# Designing a minibinder for a HigA2-like protein

The target is a HigA2-like helix-turn-helix domain-containing protein from Pseudomonas.

Target sequence: MTESNQAFSSIWDALEDSPAEAENMRIRTSLMTAIRDFIEVRQLSQADAAQLFNVTQPRISELQRGKIDLFSVDRLINMLAQGGMHVEVSVKTAA

Starting binder: MEKEFKKLQKKLDKEEMEYARTLAAFAQDKYMKDRGNISPSELKKLRKEVIEDFIKDNGKEPSEALRELLELIVEHFR

This is the structural model for those sequences.
Amino acid sequence: MTESNQAFSSIWDALEDSPAEAENMRIRTSLMTAIRDFIEVRQLSQADAAQLFNVTQPRISELQRGKIDLFSVDRLINMLAQGGMHVEVSVKTAA
Amino acid sequence: MEKEFKKLQKKLDKEEMEYARTLAAFAQDKYMKDRGNISPSELKKLRKEVIEDFIKDNGKEPSEALRELLELIVEHFR
Repeated sequence: MTESNQAFSSIWDALEDSPAEAENMRIRTSLMTAIRDFIEVRQLSQADAAQLFNVTQPRISELQRGKIDLFSVDRLINMLAQGGMHVEVSVKTAA
Repeated sequence: MEKEFKKLQKKLDKEEMEYARTLAAFAQDKYMKDRGNISPSELKKLRKEVIEDFIKDNGKEPSEALRELLELIVEHFR
């Protein structure tokens, strides 16, 4: 085997039809995790989280249930910014 | 292996795949937080919760192909 693989990239490469979709899933799920972690660390109720992230309570419930198809990268970045978080992006050439 | 993942995916519809992705995301998150030391019982709990969500949302049992794919995802992180 000539290329290194990370466990996380392997699962999305296995589940998604294309490398582009796999990258999108990696990013989306990472952003969703960041929001869920913020909610947990701050011990926010769903109502408080909805107000903070400027979304409805059902939207928070869907995020906490892991309904990935309901969230775009754009909307997740907007939610993170509303919550006072800074998103840093790093792009590297595939090895 | 990845060939087994691809074979099972062809048997699943779009909505079934959403639940597989949900399990993968939660397992991946736990895997990262526990530095690769996620317990088998915790993985099985995550799978059980995803199956329960499927039944609640759809009013029916998951297909055999979906159950097999969820098990392969658990094995990936074991």

All structures and effects on binding here are computed predictions, not measurements.

## Round 1

Problem: What do Glu18 to Ala and Asp29 to Glu do in the binder's helix 2?

Solution: They score above the start, giving the current lead. Ala18 gives up backbone hydrogen bonds to target Ile68 and Asp69 but removes a negative charge beside Asp69, plausibly easing repulsion. Glu29 adds a salt bridge to target Arg36. Either substitution could be responsible.

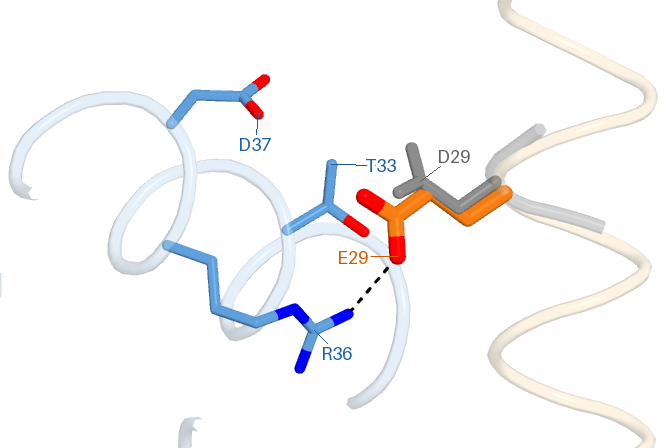
Asp29 to Glu, with the old side chain gray, the new one orange, and target Thr33, Arg36 and Asp37 blue. The close-ups each come from a single predicted structure, whose polar contacts are dashed; the text goes by what most predictions agree on, which may be fewer bonds.

## Round 2

Problem: How do Ala18 to Val and Arg21 to His fare in helix 2?

Solution: The score holds level, so the current lead stays. Val18 still touches target Asp69. His21 keeps contact with target Trp12 and Met25, and its hydrogen bonds to Glu16 and Asp69 may compensate for arginine's salt bridges.

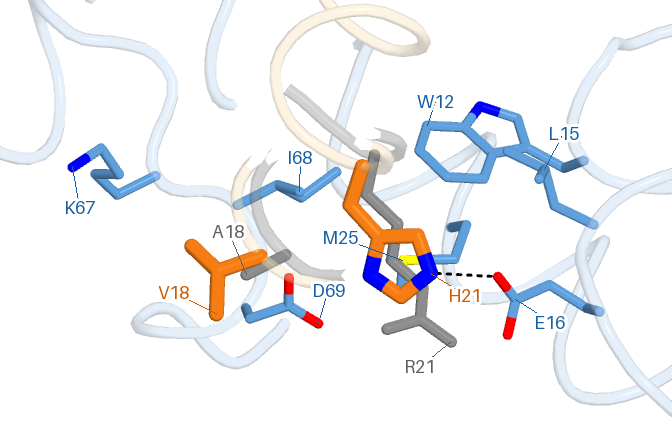
Arg21 to His and Ala18 to Val, with target Trp12, Glu16, Met25 and Asp69.

## Round 3

Problem: What follows from Phe26 to Met and Glu29 to Asp, both in helix 2?

Solution: A predicted loss, and both are discarded. Met26 loses the ring's contact with target Arg65. Asp29 still pairs with target Arg36, so suspicion leans toward position 26, though neither substitution is isolated.

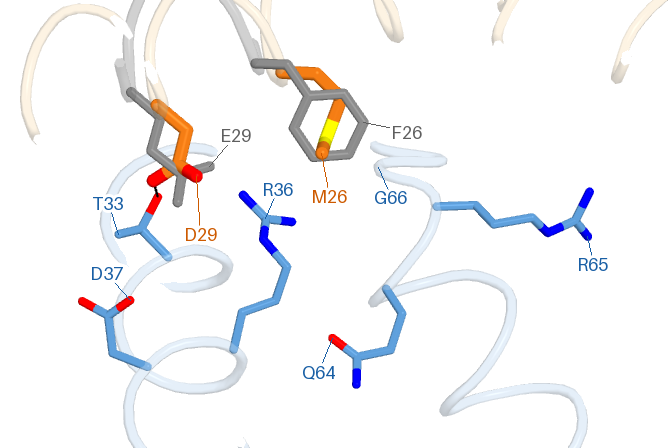
Phe26 to Met and Glu29 to Asp, with target Thr33, Arg36, Arg65 and Gly66.

## Round 4

Problem: What about Glu2 to Tyr in helix 1 with Gln28 to Glu in helix 2?

Solution: The pair brings a predicted gain and becomes the current lead. Position 2 moves from target Phe8 to Asp13 and Ala14. Where Gln28 only grazed target Ile11, Glu28 hydrogen-bonds to Trp12. Either new contact might help.

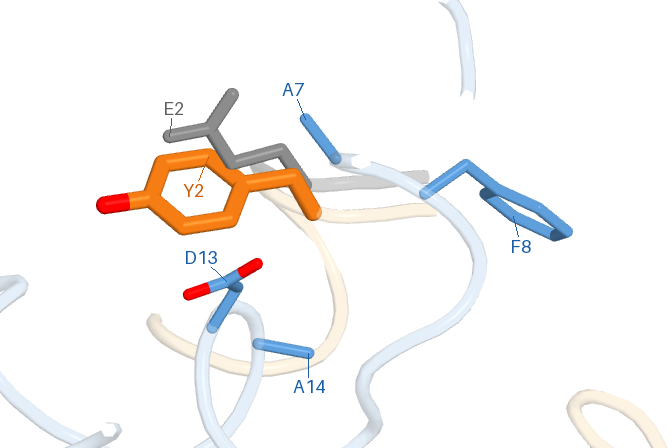
Glu2 to Tyr, with target Phe8, Asp13 and Ala14.

## Round 5

Problem: Do Asp53 to Ser in helix 3 and Glu68 to Gln in helix 4 matter?

Solution: The score hardly moves, and neither is kept. Ser53 trades salt bridges with target Arg65 and Lys67 for a hydrogen bond to Arg65, apparently an adequate replacement. Position 68 has no lasting target contact either way.

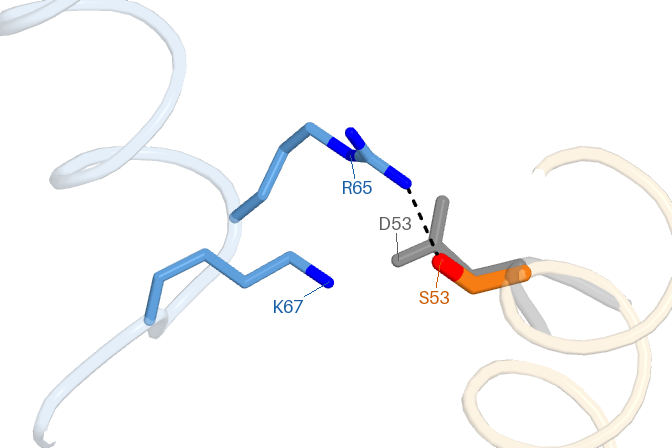
Asp53 to Ser, with target Arg65 and Lys67.

## Round 6

Problem: How does Met1 to Ser at the N-terminus fare with Lys6 to Arg and Gln9 to Ile in helix 1?

Solution: This design scores above the current lead and replaces it. Arg6 keeps lysine's salt bridge to target Asp17 and backbone hydrogen bonds to Ala14 and Glu16, adding Leu15's backbone. Ile9 sacrifices glutamine's hydrogen bonds but offers target Leu15 a nonpolar partner. Position 1 still only brushes target Phe8. Credit cannot be divided.

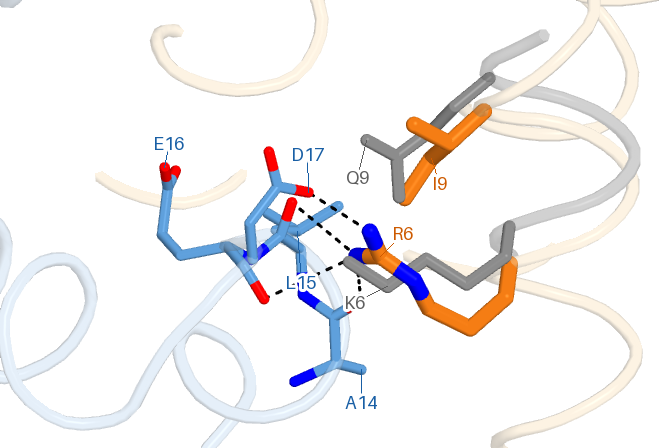
Lys6 to Arg and Gln9 to Ile, with target Ala14, Leu15, Glu16 and Asp17.

## Round 7

Problem: What happens when Lys10 to Ala in helix 1 accompanies Asp53 to Ser?

Solution: There is no clear predicted change, so the current lead stands. Neither residue at position 10 steadily touches the target. Ser53 again hydrogen-bonds to target Arg65, suggesting that this site needs no charge.

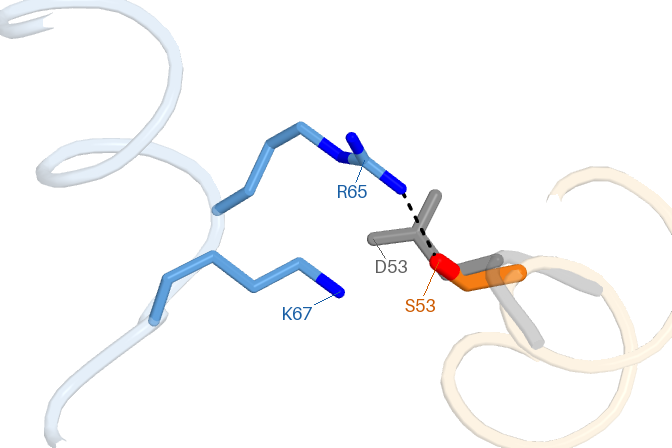
Asp53 to Ser, beside target Arg65 and Lys67.

## Round 8

Problem: What comes of Lys3 to Leu in helix 1, plus Thr22 to Ser and Lys30 to Ala in helix 2?

Solution: They score alongside the current lead and are dropped. Leu3 newly reaches target Glu3, Ser4 and Asn5, without evident benefit. Ser22 loses threonine's snug fit against target Gly66 but preserves the hydrogen bond to its backbone. Position 30 stays clear of the target.

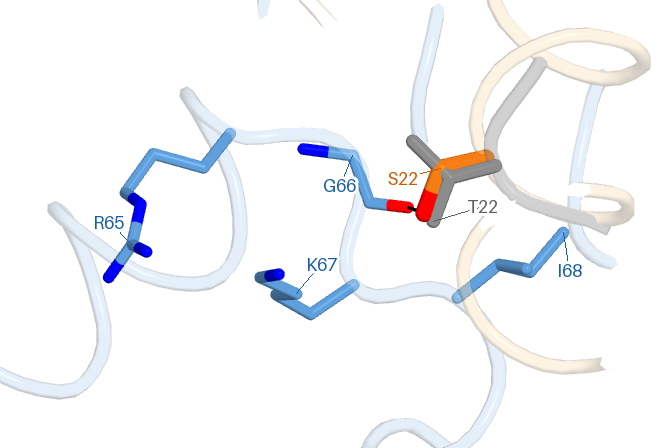
Thr22 to Ser, with target Arg65, Gly66, Lys67 and Ile68.

## Round 9

Problem: What is the effect of Ile9 to Ala, Tyr19 to His and Ile73 to Leu, in helices 1, 2 and 4?

Solution: The predicted loss is large, and all are rejected. Ala9 no longer reaches target Leu15, Leu73 shifts from it to Ile11, and binder Phe5 also loses Leu15. His19 retains the hydrogen bond to target Lys67. Uncovering hydrophobic Leu15 is the likely cost.

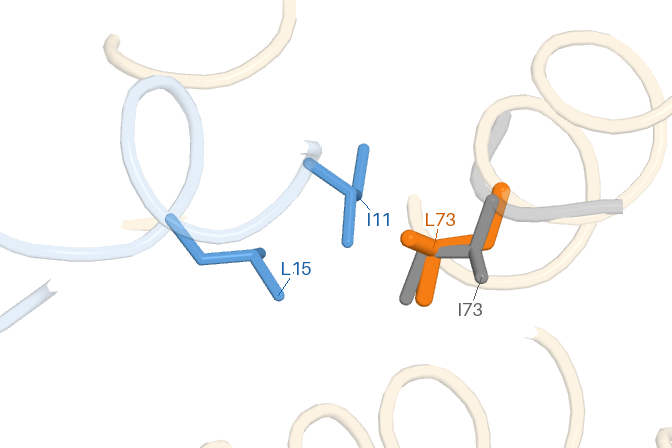
Ile73 to Leu, with target Ile11 and Leu15.

## Round 10

Problem: How do Arg21 to Pro and Glu29 to Leu in helix 2 fare with C-terminal Arg78 to Val?

Solution: They score far below the current lead, which stays. No reliable bound arrangement emerges, so new contacts are unknown. The substitutions remove the charges that paired with target Glu16, Asp69 and Arg36, and proline may disrupt the helix. Arg78 had no lasting target contact.

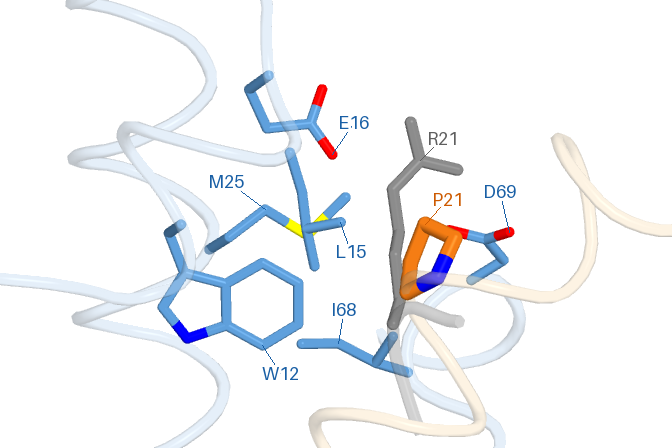
Arg21 to Pro, with target Trp12, Glu16, Met25 and Asp69.

## Round 11

Problem: What do Phe26 to Leu in helix 2 and Glu75 to Ala in helix 4 do?

Solution: The result is a predicted tie, and neither is adopted. Leu26 loses target Arg36 but keeps Gly66 and, unlike methionine, Arg65, hinting that covering Arg65 matters more than aromaticity. Position 75 remains off the interface.

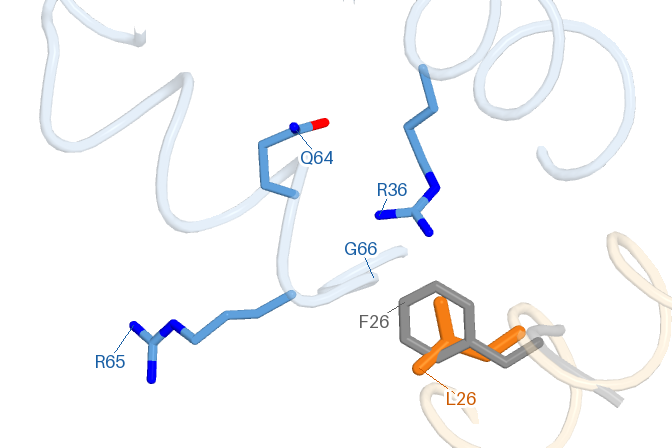
Phe26 to Leu, with target Arg36, Arg65 and Gly66.

## Round 12

Problem: What about Phe5 to Tyr in helix 1 with Arg21 to Val in helix 2?

Solution: A large predicted loss rules the pair out. Val21 still touches target Trp12 and Met25 but, unlike arginine or histidine, cannot bond with Glu16 and Asp69. That may explain the drop, although Tyr5, while keeping its contacts, also brings a hydroxyl to a hydrophobic patch.

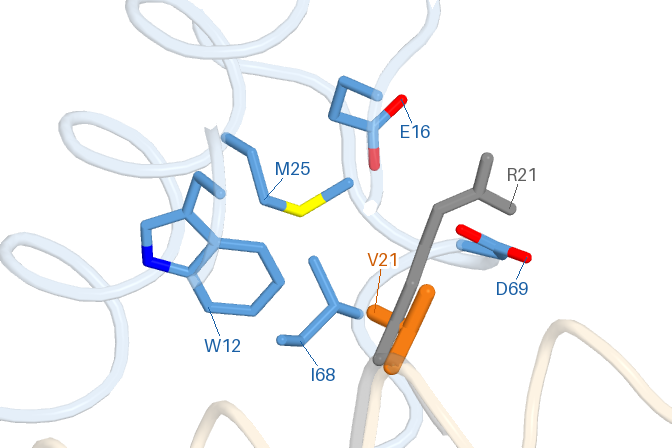
Arg21 to Val, with target Trp12, Glu16, Met25, Ile68 and Asp69.

## Round 13

Problem: How do Tyr2 to Phe in helix 1 and Glu28 to Leu in helix 2 compare?

Solution: They roughly match the current lead, which remains. Phe2 keeps target Ala14 and exchanges Phe8 for Asp13. Leu28 replaces the hydrogen bond to target Trp12 with packing against Phe8, Ser9, Ile11, Trp12 and Thr29, perhaps an even trade.

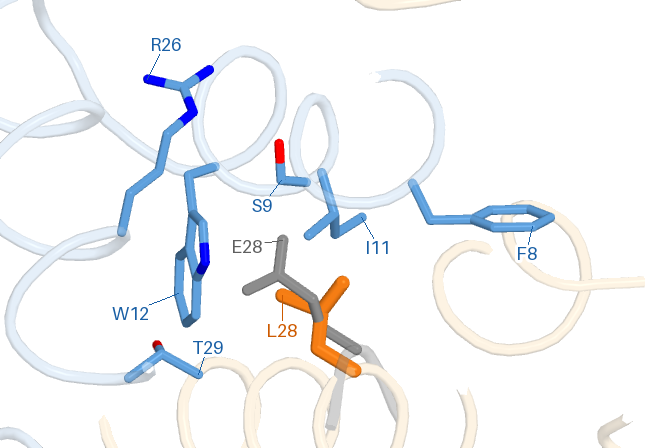
Glu28 to Leu, with target Phe8, Ser9, Ile11, Trp12 and Thr29.

## Round 14

Problem: What follows from Arg6 to Gly in helix 1 and Thr22 to Lys in helix 2?

Solution: The design scores below the current lead and is set aside. Gly6 forfeits the bonds to target Ala14 through Asp17. Lys22 moves its hydrogen bond from target Gly66's backbone to Arg65's, placing like charges together. Both could hurt.

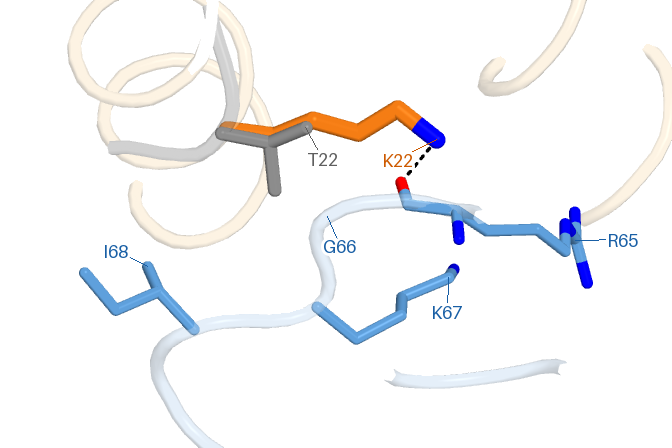
Thr22 to Lys, with target Arg65, Gly66 and Lys67.

## Round 15

Problem: Does Ile9 to Val in helix 1, paired with Glu28 to Leu, make a difference?

Solution: No appreciable one is predicted, leaving the current lead in place. Val9 still reaches target Leu15, as alanine did not, so a smaller branched side chain seems sufficient. Leu28 gives up the bond to target Trp12 and rests against Phe8.

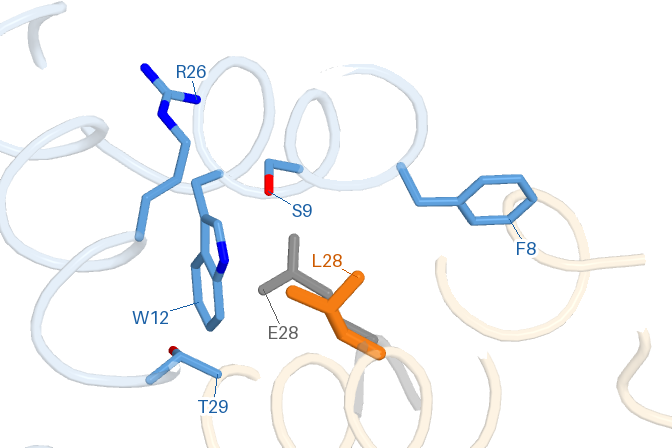
Glu28 to Leu, beside target Phe8 and Trp12.

## Round 16

Problem: How do Tyr2 to Ser in helix 1 and Phe77 to Leu in helix 4 fare?

Solution: The score is essentially unchanged, and neither is retained. Ser2 lets go of target Phe8 and Ala14, while Leu77 keeps Ile11 and adds Ala7 and Phe8. Either the ring at position 2 is dispensable or new contacts offset its removal.

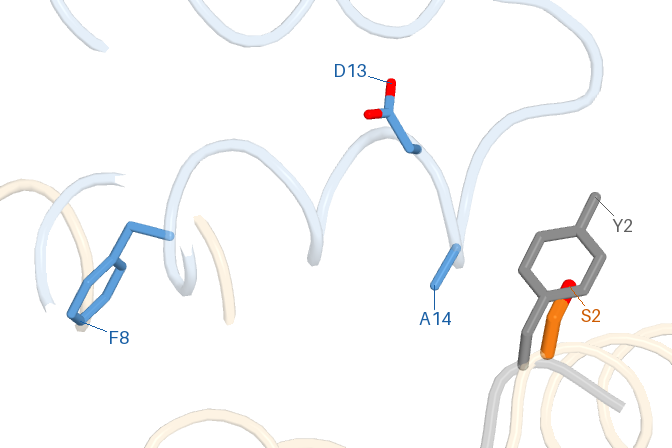
Tyr2 to Ser, with target Phe8, Asp13 and Ala14.

## Round 17

Problem: What results from Glu28 to Met in helix 2 and Phe77 to Asn in helix 4?

Solution: Neither gain nor loss is predicted, so the current lead holds. Met28 swaps the hydrogen bond for packing against target Trp12, Arg26 and Thr29. Asn77 leaves target Ile11 for Phe8. Both positions appear accommodating.

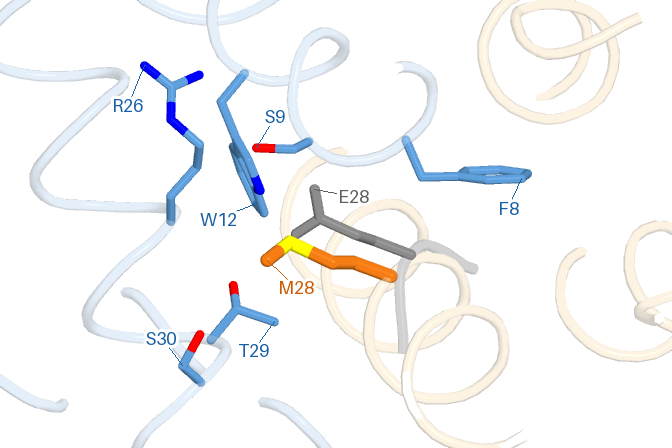
Glu28 to Met, with target Trp12, Arg26 and Thr29.

## What the predictions favor

The best design comes from round 6 and also carries the substitutions of rounds 1 and 4. It scores far above the start, with a confidently predicted interface.

Final binder: SYKEFRKLIKKLDKEEMAYARTLAAFAEEKYMKDRGNISPSELKKLRKEVIEDFIKDNGKEPSEALRELLELIVEHFR

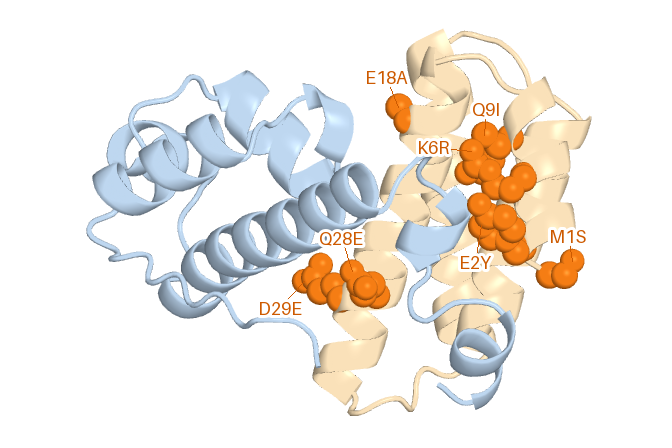
The final complex, with the target pale blue, the binder pale orange, and side chains that differ from the start as orange spheres.

The predictions favor hydrophobic cover for target Leu15, supplied by binder Phe5, Ile or Val at 9, Leu69 and Ile73. At binder position 21 they favor Arg or His, lying against target Trp12 and Met25 while bonding to Glu16 and Asp69.

The best design also uses Arg6 to grip the target's Ala14 to Asp17 stretch, uncharged Ala18 beside target Asp69, and Glu29 opposite target Arg36. Around target Arg65 and Gly66, Thr or Ser suits binder position 22, and Phe or Leu suits 26. Binder positions 2, 28, 53 and 77 look permissive.

Since substitutions come in groups, the cautions are inferences: avoid uncovering target Leu15, putting Pro or Val at binder position 21, stripping the side chain from position 6, or crowding target Arg65 with positive charge.